Substitutions in an antibody Fv against a lamprey sulfhydryl oxidase

The target, sulfhydryl oxidase from Petromyzon marinus: MDEGAEEGGARKGAAAGSAATEEAEQRRAAAAAAAAAECPADREELGRSTWTFLHTMAAYYPEQPSAQQRRDMGELVRLFSRFYPCEDCAKDMRERLETRPPDTSSRCGLSQWMCGLHNDVNRRLGKPQFDCSRVDERWKDGWSDGSCD

The starting antibody Fv: VH: EVQLQESGPSLVKPSQTLSLTCSVTGDSSGDDAWSWIRKFPGNKLEYMGYITSDYSNKYHPSLKSRISITRDTSKNQHYLQLSSVTTEDTATYYCANAMFYYWGEGTLVTVSA VL: DIVLTQSPATLSVTPGDSVSLSCRASQSVEHELHWYQQKSHESPRLLIKYAKLLDSGIPSRFSGSGSGTDFTLSINSVETEDFGMYFCQQGINDLLTFGGGTKLEIK

Here is the predicted structure of the unmutated complex.
């Protein structure tokens, strides 16, 4: 999946002048209204949502899946790669899936495979690698310090 | 559930082409990439390359000029050809799926005059 | 190519001993490091995947540790069926490579 970094906004102090301040506030309100208008996702937003879905799916996959569940999960991931609406991303994913197919043997295996796939994308984009020993905290249980409670 | 079996000659003369077949049976999920690996005397394993469902190949650089991996999806078979063999190509040859969860039994190929 | 260097090349032990086998990668393979066992006259068998995750049916006396470039396979209280060859394998890219192997043999 292709995912860009989420843009962080810097908080800026208000400039002088009541008219300029009011115009700045109106532009911020218009931007918030446009976001609330539920516009089509761009590539970055789609990528973030897609990783959330894929990792969550892996985190809730059975630890001892049946033979049918293993086949179905492998087929689901393969079919997903055919229809993901970024042809360059989807082609790259399809090629990787054929040489390093999803580990459908267990929840832990699928979660680790998904983390590895995501880290391949992070490496291509120059982003930090995620520590795959923490996938359950990130995608299922929440951080152990309670910050997701 | 997936079973792989190598077949082909056990003796090949130097300068000839080594040709092996891997037959795949049992339940496999979708089209996988299929690999060849060899084990030399002295227990060194060498990954030789793979072929994808789209018939794309990736070969170990040391073998690139001599190796061909092909497949016939209708027969559930894939094939290894290694040209211009020498005695240093004597090894046990395995086929496997891309993740190496399933390995064939292996077949010893001796290259000898 | 990513070179995997295994040490020691041979490890002679008595059943009941605990042992550690080393695999060092020439560049980071992150957690994409897997361990295989090969007994005489058998095909390789996957033991540990992703550095630390035991494959289904593998006894708990086997464990793996490490990340990046330095990895260890540990066998706690070696049993007679454990003797054979052990290989590490990296899966970070499409040109997969194996280590040179460690032979675990009876003293």
């Amino acid at each position: 999946m292709d995912e860009g970094a989420e843009e962080g906004g810097a908080r800026k102090g208000a400039a002088a002048g009541s008219a300029a301040t009011e115009e700045a506030e109106q532009r911020r309100a218009a931007a918030a209204a446009a976001a609330a208008a539920e516009c089509p996702a761009d590539r970055e937003e789609l990528g973030r949502s897609t990783w959330t879905f894929l990792h969550t799916m892996a985190a809730y996959y059975p630890e001892q899946p049946s033979a049918q569940q293993r086949r179905d999960m492998g087929e689901l991931v393969r079919l997903f790669s055919r229809f993901y609406p970024c042809e360059d991303c989807a082609k790259d994913m399809r090629e990787r899936l054929e040489t390093r197919p999803p580990d459908t043997s267990s929840r832990c295996g699928l979660s680790q495979w998904m983390c590895g796939l995501h880290n391949d994308v992070n490496r291509r984009l120059g982003k930090p690698q995620f520590d795959c020993s923490r996938v359950d905290e990130r995608w299922k249980d929440g951080w152990s310090d309670g910050s997701c409670d | 559930e997936v079973q792989l079996q190598e077949s082909g000659p056990s003796l090949v003369k130097p300068s000839q082409t080594l040709s092996l077949t891997c037959s795949v049976t049992g339940d496999s999920s979708g089209d996988d990439a299929w690999s060849w690996i060899r084990k030399f005397p002295g227990n060194k394993l060498e990954y030789m390359g793979y072929i994808t469902s789209d018939y794309s190949n990736k070969y170990h650089p040391s073998l690139k000029s001599r190796i061909s991996i092909t497949r016939d999806t209708s027969k559930n078979q894939h094939y290894l050809q290694l040209s211009s063999v020498t005695t240093e190509d004597t090894a046990t040859y395995y086929c496997a799926n891309a993740m190496f969860y399933y390995w064939g039994e292996g077949t010893l190929v001796t290259v000898s005059a | 190519d990513i070179v995997l260097t295994q040490s020691p090349a041979t490890l002679s032990v008595t059943p009941g001993d605990s042992v550690s086998l080393s695999c060092r990668a020439s560049q980071s393979v992150e957690h994409e490091l897997h361990w295989y066992q090969q007994k005489s006259h058998e095909s390789p068998r996957l033991l540990i995947k992703y550095a630390k995750l035991l494959d289904s049916g593998i006894p708990s006396r086997f464990s793996g540790s490490g990340s990046g470039t330095d990895f260890t396979l540990s066998i706690n209280s070696v049993e007679t069926e454990d003797f054979g060859m052990y290989f590490c394998q990296q899966g970070i890219n499409d040109l997969l490579t194996f280590g040179g192997g460690t032979k675990l043999e009876i003293k």

The site spans helical target residues, including Arg71, Arg78, Glu98, Thr99, Gln112, Trp113 and Arg123, and loop residues such as Arg100, Pro101, Asp103 and Ser133. Antibody residues are marked heavy-chain or light-chain and numbered sequentially along each chain; unmarked residues belong to the target. Nothing here was measured: the structures and all changes in binding are computed. Each mutant is made from and compared with the current lead, initially the starting Fv.

What happens with heavy-chain Ser56Lys and light-chain His31Asn? Predicted affinity falls. Heavy-chain Lys56 gains a salt bridge to Glu98 from a previously unengaged CDR-H2 position. In CDR-L1, light-chain Asn31 still hydrogen-bonds to Gln112 but lacks the histidine's bond to that residue's backbone and its packing against Gln112 and Cys132. Losing the ring's fit may outweigh the new charge pair.

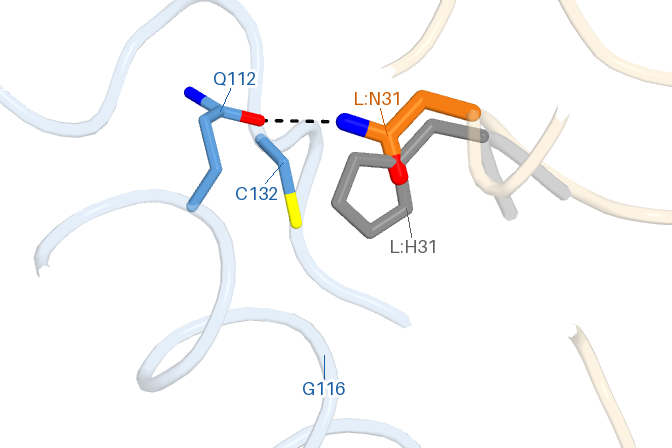
Light-chain His31Asn near Gln112 and Cys132, with the old side chain gray, the new one orange and target residues blue. Only one of the repeated predictions is pictured each time, with dashes for its possible hydrogen bonds; the text counts only contacts that most of the models share.

How does heavy-chain Asp27Thr/Asp54Leu with light-chain Glu32Gln fare? It ranks far lower, and its position on the target cannot be modelled reliably. Neither aspartate had a lasting contact, and light-chain Glu32 only grazed Arg96 and Gly116. Negative charge is removed throughout, but the contacts do not explain the drop.

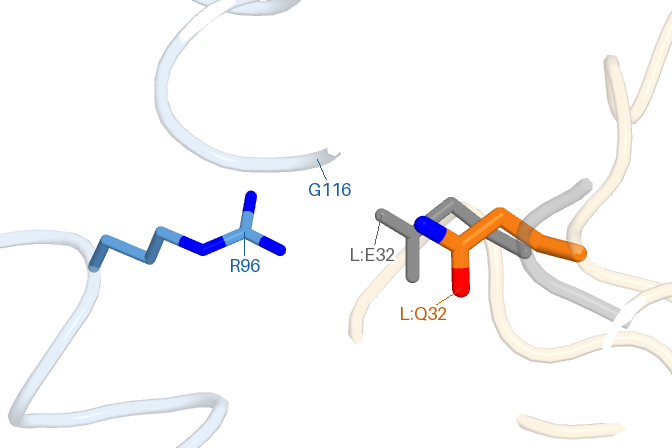
Light-chain Glu32Gln with Arg96 and Gly116.

What is the effect of heavy-chain Ser53Tyr/Ala98Leu/Tyr101His? The mutant is a much poorer predicted binder, with no trustworthy placement. Heavy-chain Ser53 was unengaged, while in CDR-H3, heavy-chain Ala98 rested against Pro101 and heavy-chain Tyr101 hydrogen-bonded to Asp103. Leucine might crowd the proline and histidine might fall short of the aspartate, though neither is tested alone.

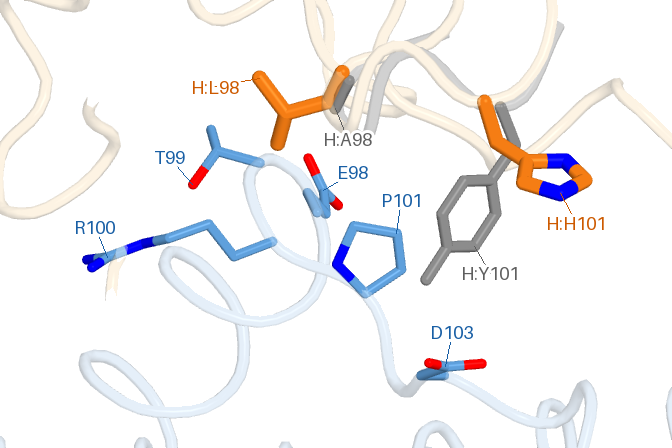
Heavy-chain Ala98Leu/Tyr101His laid onto the earlier pose, near Pro101 and Asp103.

Where does heavy-chain Ala33Pro/Ala98Met with light-chain Glu32Pro stand? It underperforms badly in silico, and its binding geometry is uncertain. Methionine adds bulk beside Pro101. The prolines replace CDR-H1 and CDR-L1 residues that had little or no target contact, but they restrict the backbone and could reshape those loops.

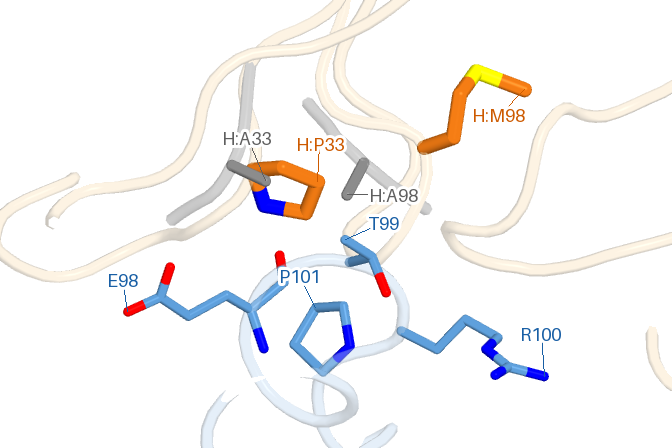
Heavy-chain Ala33Pro/Ala98Met laid onto the earlier pose, near Glu98, Thr99 and Pro101.

What does light-chain Lys52Arg do? Predicted affinity rises, and this mutant becomes the current lead. The CDR-L2 lysine made no persistent contact, whereas arginine lies against Ser133. Since the charge is unchanged, the gain plausibly comes from arginine's longer reach and broad, flat end.

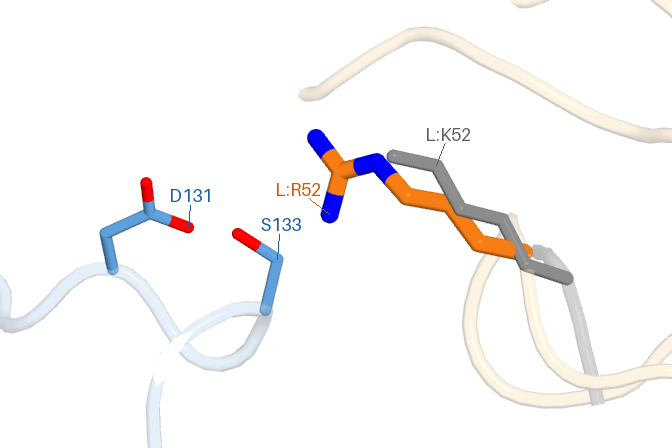
Light-chain Lys52Arg with Asp131 and Ser133.

How does heavy-chain Asp54Ser with light-chain Glu30Asn compare? The calculation disfavors it. Light-chain Glu30 formed a salt bridge with Arg123 and leaned on Gln129; the shorter, neutral asparagine hardly reaches either. The hydrogen bonding from light-chain His31 to Gln112 also disappears, while heavy-chain Ser54 merely brushes Glu98. These losses probably outweigh any relief from removing an acid near Asp120.

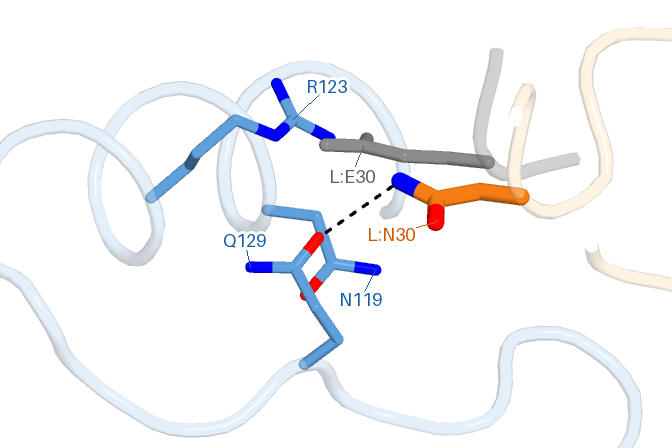
Light-chain Glu30Asn with Arg123 and Gln129.

What follows from heavy-chain Ser53Asn with light-chain Arg52Gln? This mutant ranks lower. Heavy-chain position 53 stays unengaged, and light-chain Gln52 still meets Ser133, so touching that serine is apparently not enough. Elsewhere, light-chain His31 loses its hydrogen bonding to Gln112 and light-chain Glu30 leaves Gln129, suggesting a less well seated CDR-L1.

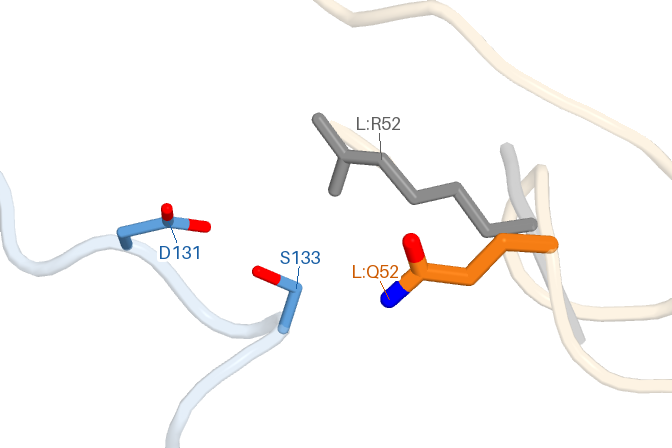
Light-chain Arg52Gln with Asp131 and Ser133.

What comes of heavy-chain Asp32Gly/Ser53Arg/Tyr101Phe? It is a better predicted binder and takes over as the current lead. Heavy-chain Gly32 gives up the salt bridge that the aspartate made with Arg78 in the previous lead, and heavy-chain Phe101 stays against Asp103 without the hydroxyl needed to hydrogen-bond to it. Heavy-chain Arg53, however, now lies along Glu98 and forms a backbone hydrogen bond with it, despite the like charge of Arg78 nearby.

Heavy-chain Ala33 also gains a backbone-to-backbone bond to Glu98, heavy-chain Thr52 settles against that residue, and heavy-chain Ala98 shifts from Pro101 to Thr99. A closer fit around Glu98 may compensate for the lost polar contacts, though no single substitution can be credited.

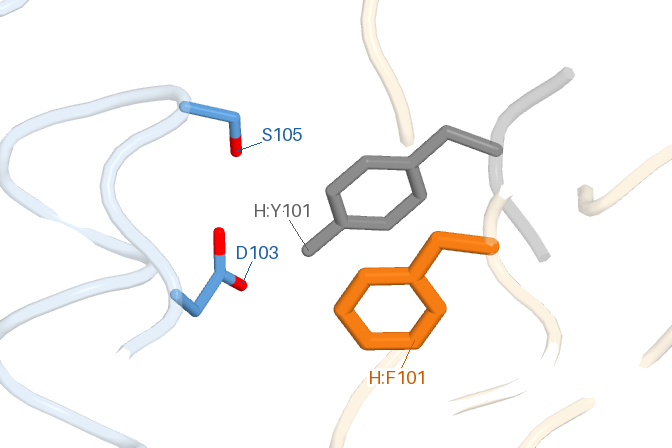
Heavy-chain Tyr101Phe with Asp103 and Ser105.

What about light-chain Glu32His alone? Predicted affinity falls. Old and new residues both just skim Gly116, so the contacts offer no explanation. The glutamate can pair with Arg96 in some models, and its charge may matter, which would also fit the glutamine and proline mutants.

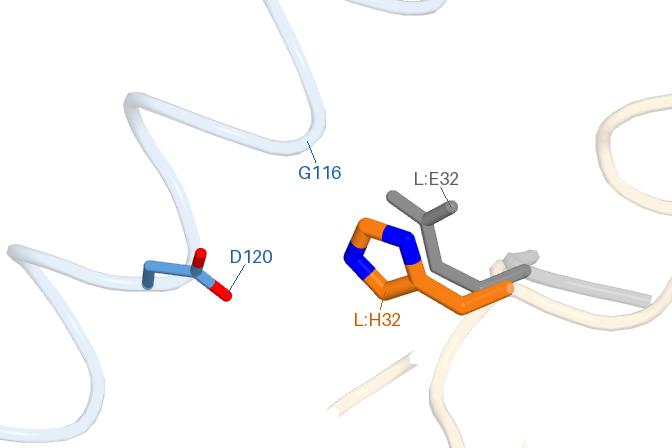
Light-chain Glu32His with Gly116 and Asp120.

How does light-chain Tyr50Lys perform? It is strongly disfavored by the calculation. This CDR-L2 tyrosine spreads across Asp103, Gln112 and Trp113, whereas lysine retains only Gln112. Heavy-chain Phe101 also leaves Asp103, and a salt bridge that heavy-chain Asp27 makes with Arg71 in the current lead breaks. With only one residue changed, the result suggests that the broad ring helps seat the whole Fv.

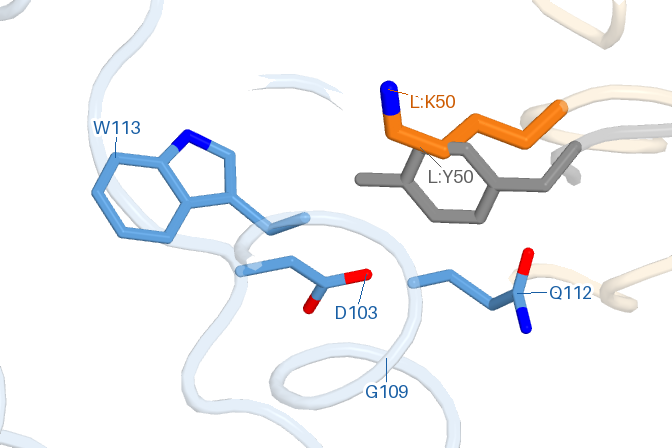
Light-chain Tyr50Lys with Asp103, Gln112 and Trp113.

What results from heavy-chain Ser29Glu/Arg53Gln with light-chain Tyr50Thr? The mutant ranks far lower. Heavy-chain Glu29 loses the serine's faint touch on Arg71, and heavy-chain Gln53 keeps the backbone bond to Glu98 without arginine's packing. Light-chain Thr50 scarcely reaches Gln112 and misses Asp103 and Trp113. The same distant contacts vanish as with lysine, pointing to the missing ring as a likely contributor.

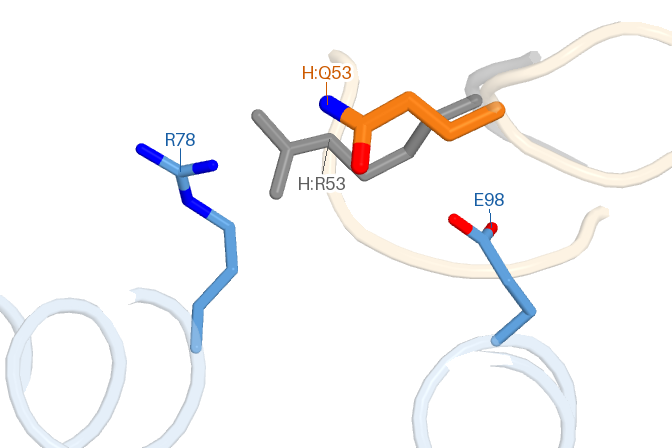
Heavy-chain Arg53Gln with Arg78 and Glu98.

How does heavy-chain Asp27Glu with light-chain Glu30Phe/Tyr50Leu rank? It falls far below the current lead in silico, and no dependable arrangement of the complex emerges. The acid facing Arg71 is lengthened, the acid facing Arg123 is removed, and the ring beside Trp113 becomes an aliphatic branch. Any of these could contribute.

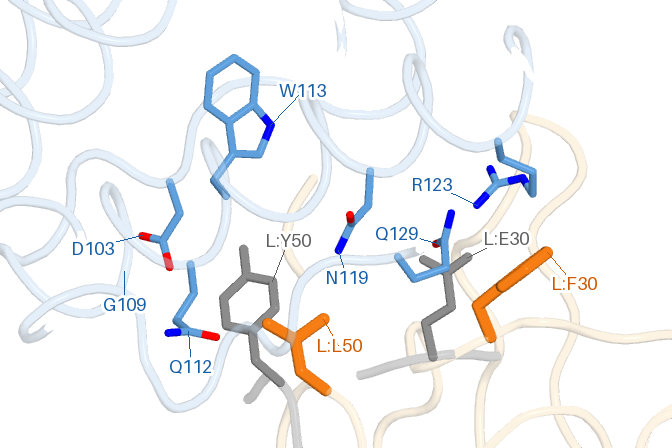
Light-chain Glu30Phe/Tyr50Leu with Asp103, Gln112, Trp113, Arg123 and Gln129.

What happens with heavy-chain Asp27Arg and light-chain Leu53Tyr? This is a poorer predicted binder. Light-chain Tyr53 keeps leucine's contact with Cys108 and adds packing and a hydrogen bond to Gln112, but light-chain Tyr50 loses Trp113 and light-chain Ile92 loses Arg123. Heavy-chain Arg27 gives up the salt bridge to Arg71, as expected for a charge reversal. Either the reversal or the extra bulk could be responsible.

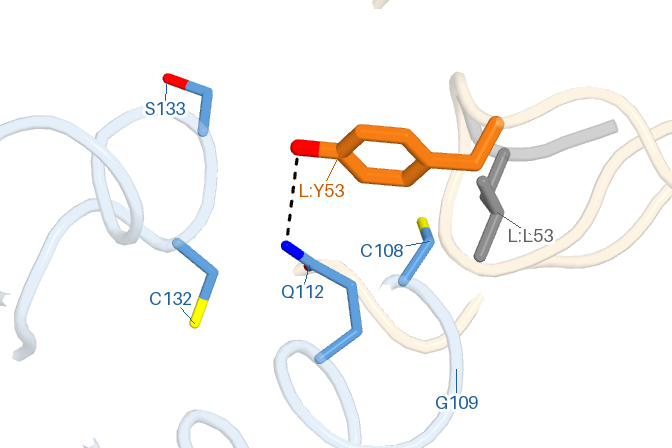
Light-chain Leu53Tyr with Cys108, Gln112 and Cys132.

What is the effect of heavy-chain Met99Ser with light-chain Leu96Asn? The mutant outperforms the current lead in silico and replaces it. Heavy-chain Met99 lay against Arg100 and Pro101, while serine only grazes Thr99 and Pro101. Heavy-chain Ala98 regains Pro101, and heavy-chain Phe101 loses Asp103. Light-chain position 96, in CDR-L3, stays unengaged. A smaller side chain may let CDR-H3 settle closer, but the contacts do not clearly account for the gain.

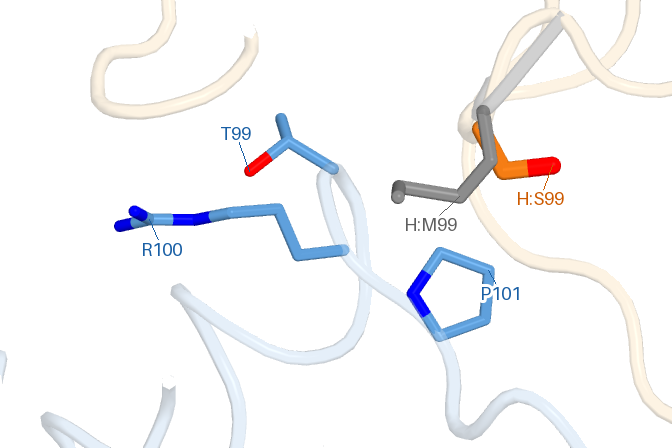
Heavy-chain Met99Ser with Thr99, Arg100 and Pro101.

How does heavy-chain Gly32Asp/Ala98Arg with light-chain Arg52Lys fare? Predicted affinity falls. Heavy-chain Arg98 hydrogen-bonds to the backbone of Glu98 and Thr99 and still meets Pro101, yet heavy-chain Ala33 loses its backbone bond to Glu98 and heavy-chain Tyr50 leaves Thr99. Heavy-chain Asp32 finds no stable partner where glycine had lightly touched the target. Light-chain Lys52, like the arginine in this lead, only skims Ser133. The larger heavy-chain residues may spoil the close fit, and the lysine reverses an earlier favored substitution.

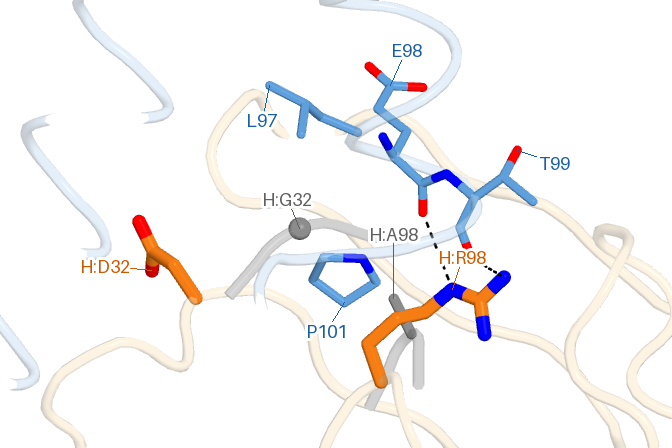
Heavy-chain Gly32Asp/Ala98Arg with Leu97, Glu98, Thr99 and Pro101.

The best design overall carries heavy-chain Asp32Gly/Ser53Arg/Met99Ser/Tyr101Phe and light-chain Lys52Arg/Leu96Asn. It is a far better predicted binder than the starting Fv, and its interface is modelled with confidence.

Its sequence: VH: EVQLQESGPSLVKPSQTLSLTCSVTGDSSGDGAWSWIRKFPGNKLEYMGYITRDYSNKYHPSLKSRISITRDTSKNQHYLQLSSVTTEDTATYYCANASFFYWGEGTLVTVSA VL: DIVLTQSPATLSVTPGDSVSLSCRASQSVEHELHWYQQKSHESPRLLIKYARLLDSGIPSRFSGSGSGTDFTLSINSVETEDFGMYFCQQGINDLNTFGGGTKLEIK

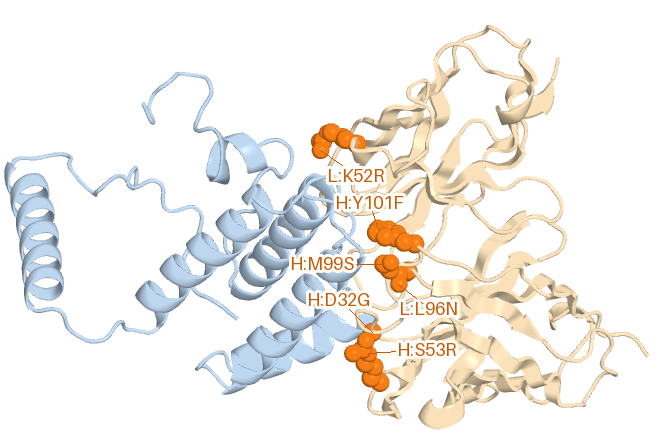
The final complex, with the target pale blue, the binder pale orange and side chains that differ from the start as orange spheres.

Against this target, the predictions favor tyrosine at light-chain 50, covering Gln112 and Trp113 and hydrogen-bonding to Asp103. Around it, they favor light-chain His31 against Gln112 and Cys132, and arginine at light-chain 52 near Ser133. Complementary charges stay in place: heavy-chain Asp27 with Arg71, light-chain Glu30 with Arg123, and light-chain Lys49 with Asp103. Light-chain Leu53 rests on Cys108, while light-chain Ile92 and Asp94 hydrogen-bond to Arg100 and Thr99 respectively.

Along the stretch from Glu98 to Pro101, the predictions favor small residues at heavy-chain 32, 33, 98 and 99, with heavy-chain Arg53 lying along Glu98, although this evidence comes from combined substitutions. They disfavor replacing light-chain Tyr50 or Glu32 and, less certainly, enlarging heavy-chain Ala98, putting prolines into CDR-H1 and CDR-L1, or removing the acids that face target arginines. A new salt bridge or hydrogen bond tends not to improve predicted binding when established contacts are lost along with it.